# Side-chain swaps in a nanobody against StAR-related lipid transfer protein 6

Our target was human StAR-related lipid transfer protein 6: MDFKAIAQQTAQEVLGYNRDTSGWKVVKTSKKITVSSKASRKFHGNLYRVEGIIPESPAKLSDFLYQTGDRITWDKSLQVYNMVHRIDSDTFICHTITQSFAVGSISPRDFIDLVYIKRYEGNMNIISSKSVDFPEYPPSSNYIRGYNHPCGFVCSPMEENPAYSKLVMFVQTEMRGKLSPSIIEKTMPSNLVNFILNAKDGIKAHRTPSRRGFHHNSHS

Here is the starting nanobody, numbered sequentially along its chain: EVQLVESGGGLVQPGGSLRLSCAASGFTFEYPLMSWVRQAPGKGLEWVAVIIPDGSTTDYVDSVKGRFTISRDNAKKSLYLQMNSLRAEDTAVYYCARFLLGVGFFLRGSYVRGQGTLVTVSS

Here is the predicted structure of the unmutated complex.
């Protein structure tokens, strides 16, 4: 299995989604955040696109979004996440557990995702991902193994103010096992709006840590 | 700070009714899945009911179907559980819970629950 080649191909697919202007249906607009969807070409389900403006440069936003430490202070959805294998400085495999206490219609899941970070000319920063088989972390009876098809973030400079970012996120998740598709479809757009709002709040708190959360090593 | 504060529990006879309320603050109430969970004496947590963000779809554990109704008022940032035809086995501490659906590295799930309100169903 050539994980680097898979990572590079996945980034190209996410770039393709970002360039594609056809077939998107808006399913929610809230607080200047737009969620759109269309049928996935990878599985029976949806590809989601969510977009919003973040008052931070694309490079700093990209770094903020994937760093584990910073996400704990702003991403209130964060459960358990581990880098379980590093391929190189911009490519790694991550195990994520979506722990859910006693929500009978939505069982807890885990994911084994290949994550790839790529910086492009024009200050475009992409973090892309897809699920892979990783024999050291086989499926467990405690969780349903989910599967992410090509997904990720595209952080680009806003044309009118390049110090601000246009953040576009793609989500393409095959929820495996027995599940209520109606609850997922009716919940995902709001969940995506909430994620962008939490990222906006988190990046503000990161710049002024003594007000919103933990002070990151104030004595070093 | 995220807060979920339950109220409305108490002592009630079998066949009776109670209405639980949950006041939420510190987050945008209309975005997450909301749920009621309960813990009977000496037992683990059990999911009771769930309601999607816009309130249009609900689901229940089989043992309470037809007797309990979950609802939410997003303008008042409040979650409710109407409990009818109560039985001794419904005796538990009831918790209001907030769930954010997780789908991997980019969107991980979370939950928050309140302190709970005790419901005792006994003769």
């Amino acid at each position: 299995m050539d994980f680097k080649a898979i990572a590079q191909q996945t980034a190209q697919e996410v770039l393709g989604y970002n360039r594609d202007t056809s077939g998107w249906k808006v399913v929610k607009t809230s607080k200047k955040i737009t969620v759109s969807s269309k049928a996935s070409r990878k599985f029976h389900g949806n590809l989601y696109r969510v977009e919003g403006i973040i008052p931070e440069s694309p490079a700093k936003l990209s770094d903020f979004l994937y760093q584990t430490g910073d996400r704990i202070t702003w991403d209130k959805s964060l459960q358990v996440y581990n880098m379980v294998h590093r391929i190189d400085s911009d490519t790694f495999i991550c195990h994520t557990i979506t722990q859910s206490f006693a929500v009978g219609s939505i069982s807890p899941r885990d994911f084994i995702d290949l994550v790839y970070i790529k910086r492009y000319e024009g200050n475009m920063n992409i973090i892309s991902s897809k699920s892979v088989d990783f024999p050291e972390y086989p499926p467990s009876s405690n969780y349903i193994r989910g599967y992410n098809h090509p997904c990720g973030f595209v952080c680009s400079p806003m044309e009118e103010n390049p110090a601000y970012s246009k953040l576009v996120m793609f989500v393409q998740t095959e929820m495996r096992g027995k599940l209520s598709p109606s609850i997922i479809e009716k919940t995902m757009p709001s969940n995506l709006v909430n994620f962008i709002l939490n990222a906006k709040d988190g990046i503000k708190a990161h710049r002024t840590p003594s007000r919103r959360g933990f002070h990151h090593n104030s004595h070093s | 700070e995220v807060q979920l504060v339950e109220s409305g529990g108490g002592l009630v006879q079998p066949g009776g009714s109670l209405r639980l309320s949950c006041a939420a603050s510190g987050f945008t109430f209309e975005y997450p899945l909301m749920s009621w969970v309960r813990q009977a004496p000496g037992k683990g947590l059990e999911w009771v009911a769930v309601i999607i963000p816009d309130g249009s779809t609900t689901d229940y554990v089989d043992s309470v179907k037809g007797r309990f109704t979950i609802s939410r008022d997003n303008a008042k940032k409040s979650l409710y559980l109407q409990m009818n035809s109560l039985r001794a086995e419904d005796t538990a501490v009831y918790y209001c819970a907030r769930f954010l659906l997780g789908v991997g590295f980019f969107l991980r799930g979370s939950y928050v629950r309140g302190q709970g309100t005790l419901v005792t169903v006994s003769s």

Every structure and binding outcome that follows was computed rather than measured.

## 1. P53A and F99E

We begin with P53A plus F99E versus the parent, meaning the best design so far: predicted binding was equivalent. In CDR2, proline had rested against target T187 and S190, whereas alanine only grazed S190. In CDR3, glutamate kept phenylalanine's contact with target F101 and added hydrogen bonds to that loop. Perhaps gain and loss cancelled. Neither swap was kept.

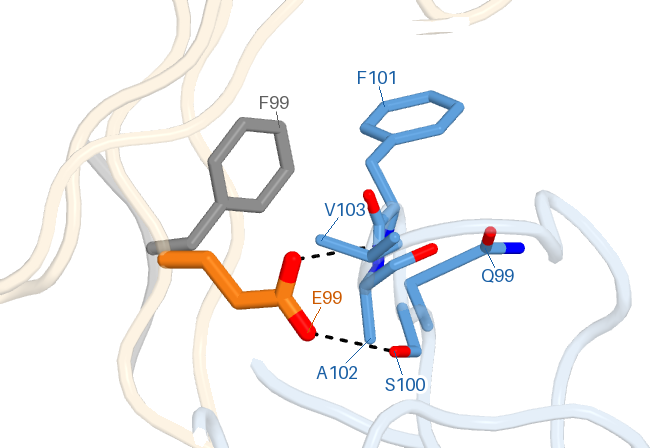
F99E, with the old side chain gray, the new one orange, and target residues including S100, F101 and A102 blue. Only one of the repeated predictions is pictured each time, with dashes for its possible hydrogen bonds; the description keeps to bonds found in a majority of the models.

## 2. L101F and G104A

Per the model, binding after L101F and G104A in CDR3 moved neither up nor down. Leucine had touched target I184 and made a backbone hydrogen bond to N191, while phenylalanine spread across I184, T187 and M188. Alanine's backbone bonded to target N148 and T173, but binder V103 lost its own bond to N148. The parent stayed.

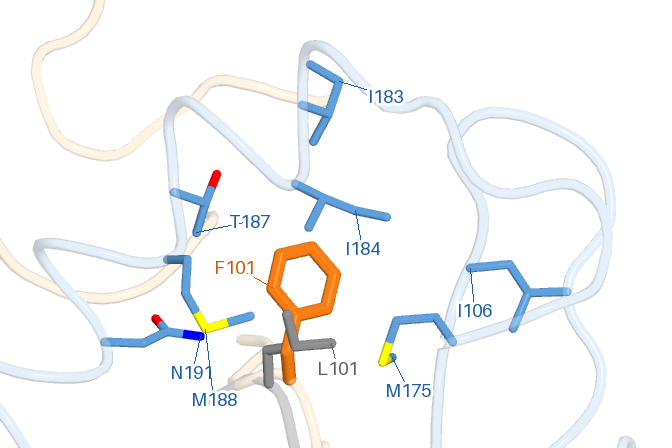
L101F beside target I184, T187, M188 and N191.

## 3. R108Y and S110Q

The model suggested that R108Y with S110Q left affinity far lower than before. Tyrosine traded arginine's contact with target Y81 for others, including T98 and F111, and glutamine reached K76. That sounds harmless, but the nanobody shifted, and its framework residue W47 lost target V103 and G104. The rearrangement may have outweighed the local gains. Both swaps were dropped.

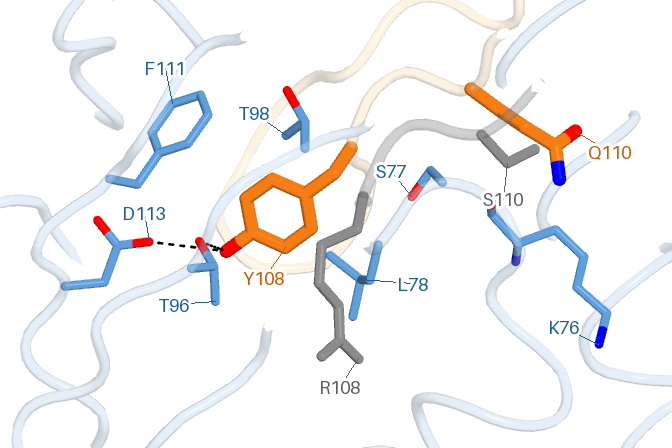
R108Y and S110Q among target K76, S77, T96, F111 and D113.

## 4. P53A and L101F

The modelled interaction of the P53A, L101F mutant lost strength against the parent. Alanine again gave up target T187, and phenylalanine left I184 for target F101, T187 and M188. The binder moved, separating its I52 from target I183. Notice that each swap had already appeared in a neutral pair, so we cannot blame either alone. Neither went forward.

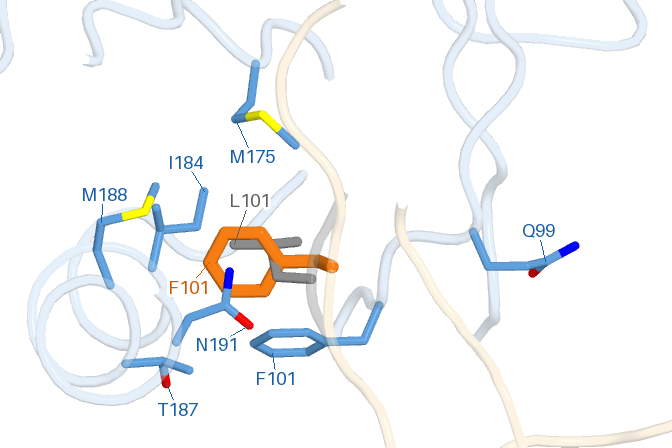
L101F near target F101, T187 and M188.

## 5. P53A and F105P

P53A plus F105P versus the parent: equivalent predicted binding. Binder F105 had occupied a largely hydrophobic pocket formed by target Y66, Y81, F92, C94 and V115. In a shifted pose, proline lay against S129, C151 and G152 instead, while alanine only brushed S190. The contacts don't explain why losing that aromatic ring cost so little. The starting design remained the parent.

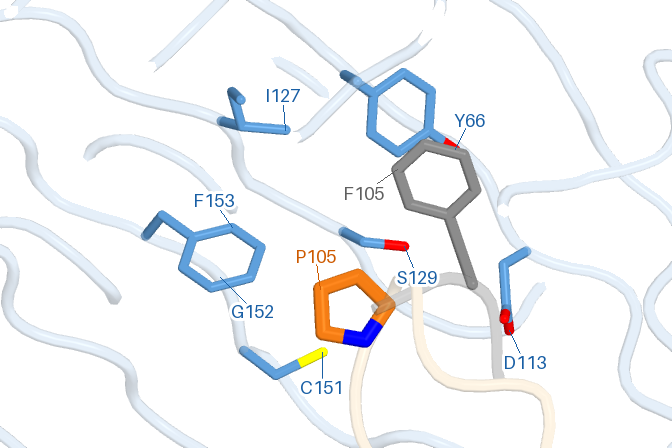
F105P with target Y66, S129, C151 and G152.

## 6. I52V and L107F

After I52V and L107F, predicted binding moved upward. Valine, one carbon smaller than isoleucine, kept CDR2 against target I183 and K186. In CDR3, leucine had packed only against target F195, whereas phenylalanine also reached M169 and L192. A larger ring plausibly filled this greasy patch better, although the swaps were not tested separately. This mutant became the parent.

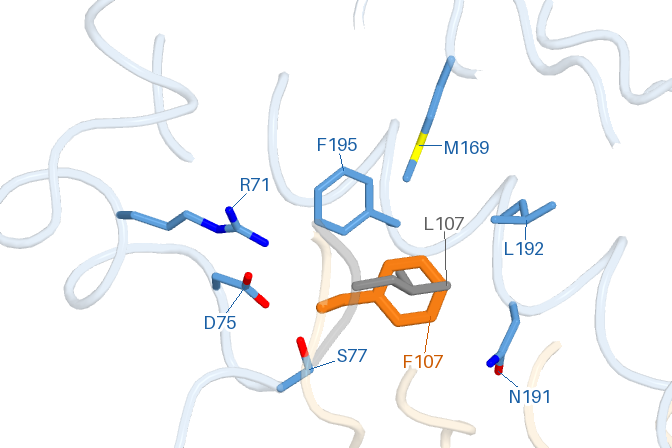
L107F beside target M169, L192 and F195.

## 7. R108P

The model suggested that R108P left affinity where it was. Arginine had stretched along target L78, Y81, T96 and T98, while proline touched W74. Apparently neither the long side chain nor its positive charge was essential here. The parent kept its arginine.

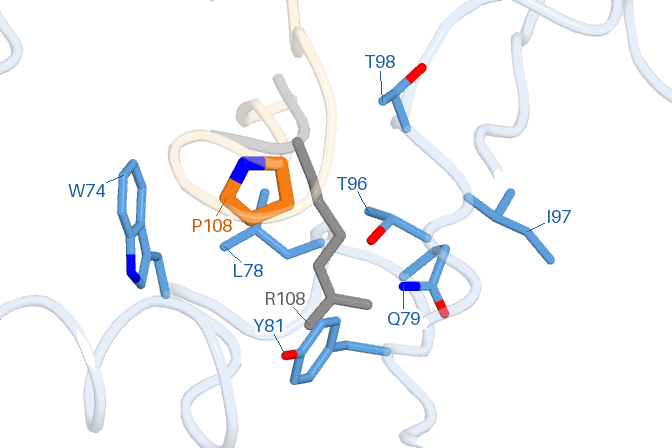
R108P with target W74, L78, Y81 and T96.

## 8. F105M and S110N

The mutant carrying F105M and S110N kept the parent's predicted strength. Methionine left the pocket around target Y66 and F92 to lie against D113, I127, S129 and F153, preserving the backbone hydrogen bond to D113. Asparagine settled against target S77, which serine had only skimmed. Position 105 again looked tolerant, but neither swap was retained.

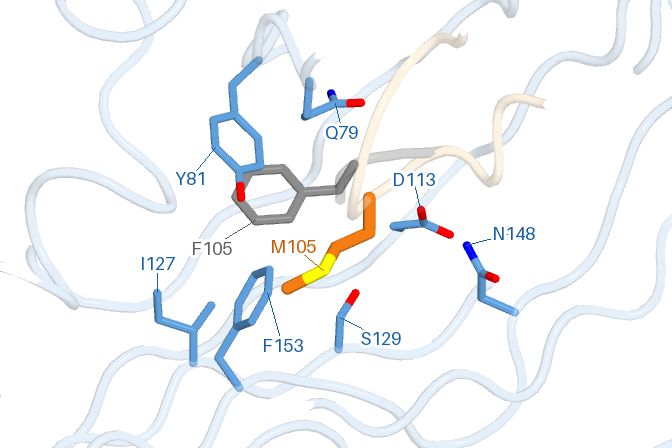
F105M among target Y81, D113, I127, S129 and F153.

## 9. G104P

Next, G104P versus the parent: weaker predicted binding. Glycine had made only glancing contacts, whereas proline pressed against target F111 and bonded through its backbone to N148. Nearby, however, binder V103 lost target M188, and binder R108 lost T98. Since alanine had been tolerated here in a pair, the trouble may have been proline's restricted backbone. Glycine stayed.

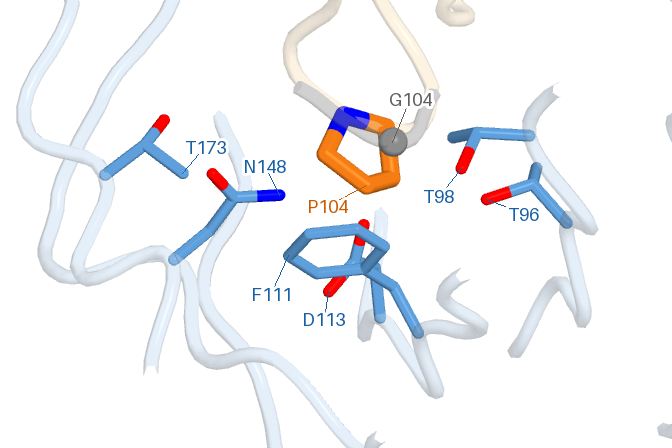
G104P near target F111, D113 and N148.

## 10. F105P and R108P

Per the model, binding after F105P and R108P moved slightly upward. P105 touched target D113 in place of the hydrophobic pocket, and P108 sat against target Q79 and T96. Neighbouring binder residues lost some packing, so contacts offer little explanation. Two prolines might have helped hold CDR3 in its bound shape, though neither had brought a gain in its earlier setting. Both entered the parent.

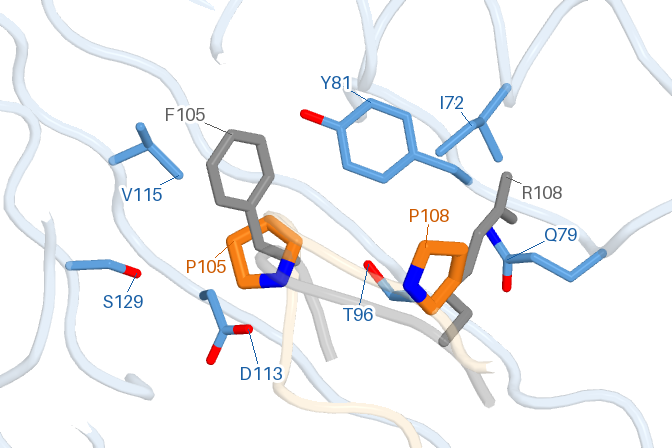
F105P and R108P with target Q79, Y81, T96 and D113.

## 11. L101F and F107D

L101F with F107D, the model suggested, left affinity about where it was. The new phenylalanine added target M175, L179 and I184 to leucine's contacts, and aspartate stayed against F195 as the pose changed. A carboxylate usually suits hydrophobic surroundings poorly, so better packing at 101 may have masked a cost at 107. The parent was unchanged.

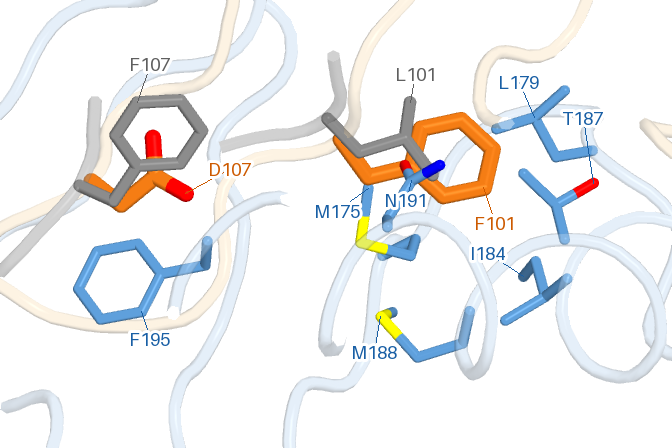
L101F and F107D with target M175, L179, I184 and F195.

## 12. V52N and P108T

The computed interaction of the V52N, P108T mutant lost strength against the parent. Asparagine hydrogen-bonded to the backbone of target K186 but gave up I183, and binder T57 lost its own bond to K186. Threonine kept target T96, lost Q79 and made a backbone bond to T98. The new polar contacts seemingly did not repay the losses, and both swaps were discarded.

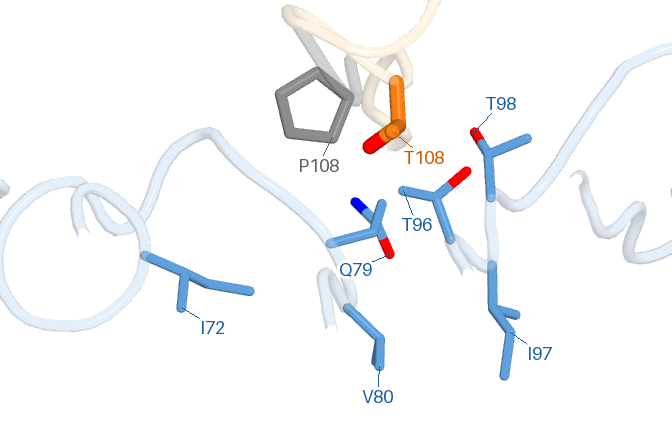
P108T beside target Q79, T96 and T98.

## 13. Y111L

Y111L versus the parent: equivalent, by prediction. Tyrosine had hardly reached target Q99, while leucine lay against target S100 and F101. Meanwhile, binder F99 lost its contact with that same phenylalanine, so packing may simply have been redistributed. Tyrosine remained.

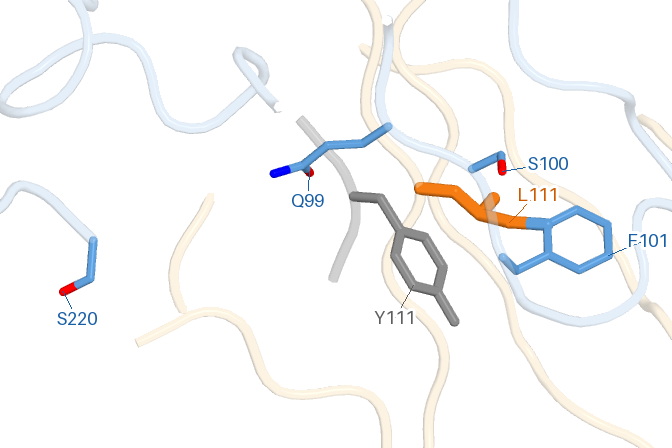
Y111L near target Q99, S100 and F101.

## 14. G102P

With G102P, modelled binding moved upward. Glycine had made no lasting contact, whereas proline nestled against target F111 and M175. Binder L101 also gained target I184, and binder F106 gained Y81. Here we can credit a single swap, which probably supplied nonpolar surface while steadying the loop. It was carried forward.

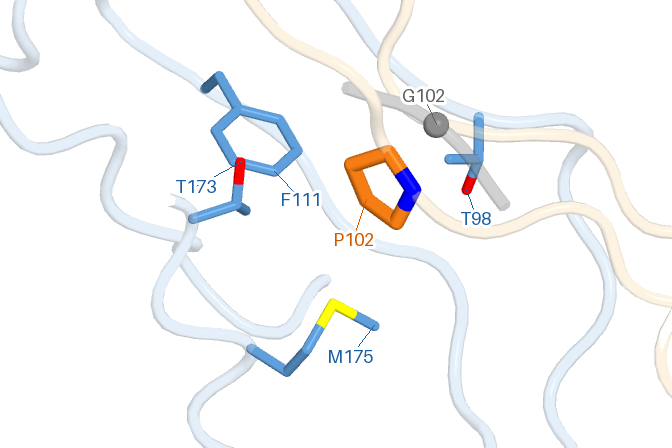
G102P beside target F111 and M175.

## 15. P108L

The model suggested that P108L left affinity lower than before. In this parent, proline touched target Q79, T96, I97, T98 and F111. Leucine, despite being larger, lost I97 and F111, and binder T57 lost its hydrogen bond to target K186. Shape or backbone restraint seemed to matter more than hydrophobic bulk, and proline stayed.

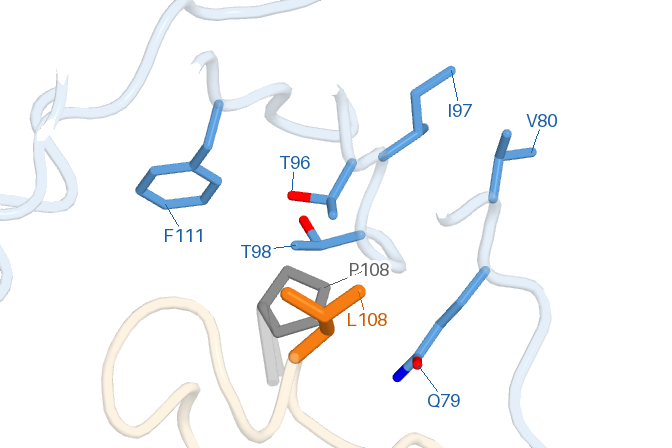
P108L among target Q79, T96, I97, T98 and F111.

## 16. L101I and P102G

The mutant with L101I and P102G lost predicted strength against the parent. Isoleucine kept target T187 and the backbone bond to N191 but lost M175, I184 and M188. Glycine surrendered proline's packing against F111 and M175, and the nanobody shifted. This agreed with mutant 14, although isoleucine's branching near the backbone may also have contributed. Neither swap was kept.

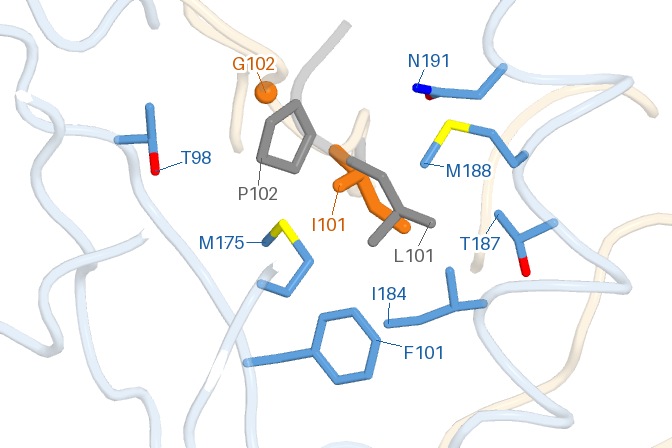
L101I and P102G with target M175, I184, T187 and M188.

## 17. S35M and R98N

S35M plus R98N versus the parent: weaker predicted binding. In CDR1, methionine reached target I106 where serine had had no stable partner. In CDR3, asparagine lost arginine's faint contact with target S77. The cost may have been indirect, since binder L33, T57 and F99 lost contacts with target T187, K186 and I106, respectively. The parent stood.

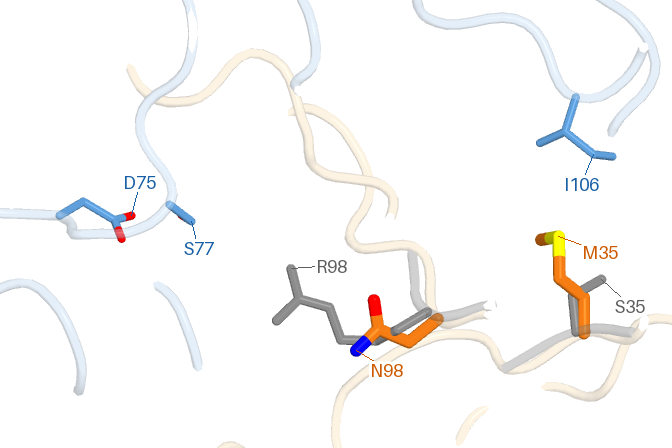
S35M and R98N with target D75, S77 and I106.

## What this target wants from a binder

The best design was mutant 14, carrying I52V, G102P, F105P, L107F and R108P. It ranked far above the start in predicted binding, and its interface was modelled with confidence.

Here is its sequence: EVQLVESGGGLVQPGGSLRLSCAASGFTFEYPLMSWVRQAPGKGLEWVAVIVPDGSTTDYVDSVKGRFTISRDNAKKSLYLQMNSLRAEDTAVYYCARFLLPVGPFFPGSYVRGQGTLVTVSS

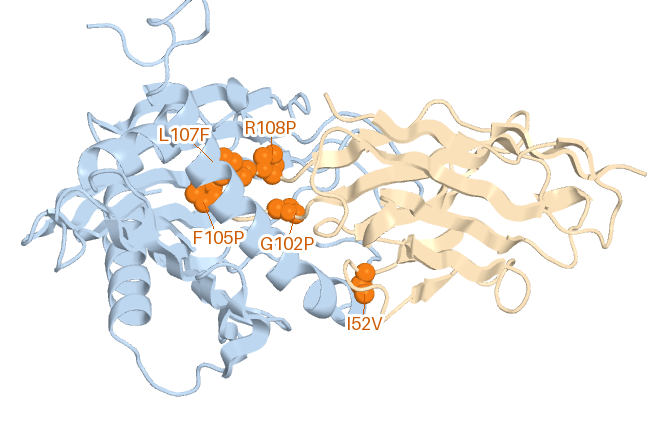
The whole final complex, with the target pale blue, the binder pale orange, and side chains that differ from the start as orange spheres.

So what did the predictions favor? Above all, they favored a hydrophobic, proline-rich CDR3. L101 lay against target M175, I184, T187 and M188, and binder V103 met L192 and F195. F106, which was never varied, occupied the pocket around target Y66, Y81 and F92 that F105 had first filled. F107 sat among target W74, F153 and F195, though its own contribution was never isolated. Proline had its clearest support at 102, outperformed leucine at 108, and was one of several acceptable residues at 105.

Around that core, the favored design held the target's helix from I183 to L197 with aromatic Y31 and nonpolar L33, V52 and P53, while T57 hydrogen-bonded to target K186. The hydrophobic framework residues V37, L45 and W47 covered the target loop bearing F101, V103 and I106.

The predictions argued against proline at binder position 104 and leucine at 108. They also disfavored the pairs P53A with L101F, V52N with P108T, L101I with P102G, S35M with R98N and, most strongly, R108Y with S110Q. Several of these made new contacts while undoing others, so judge a swap by what happens across the whole interface.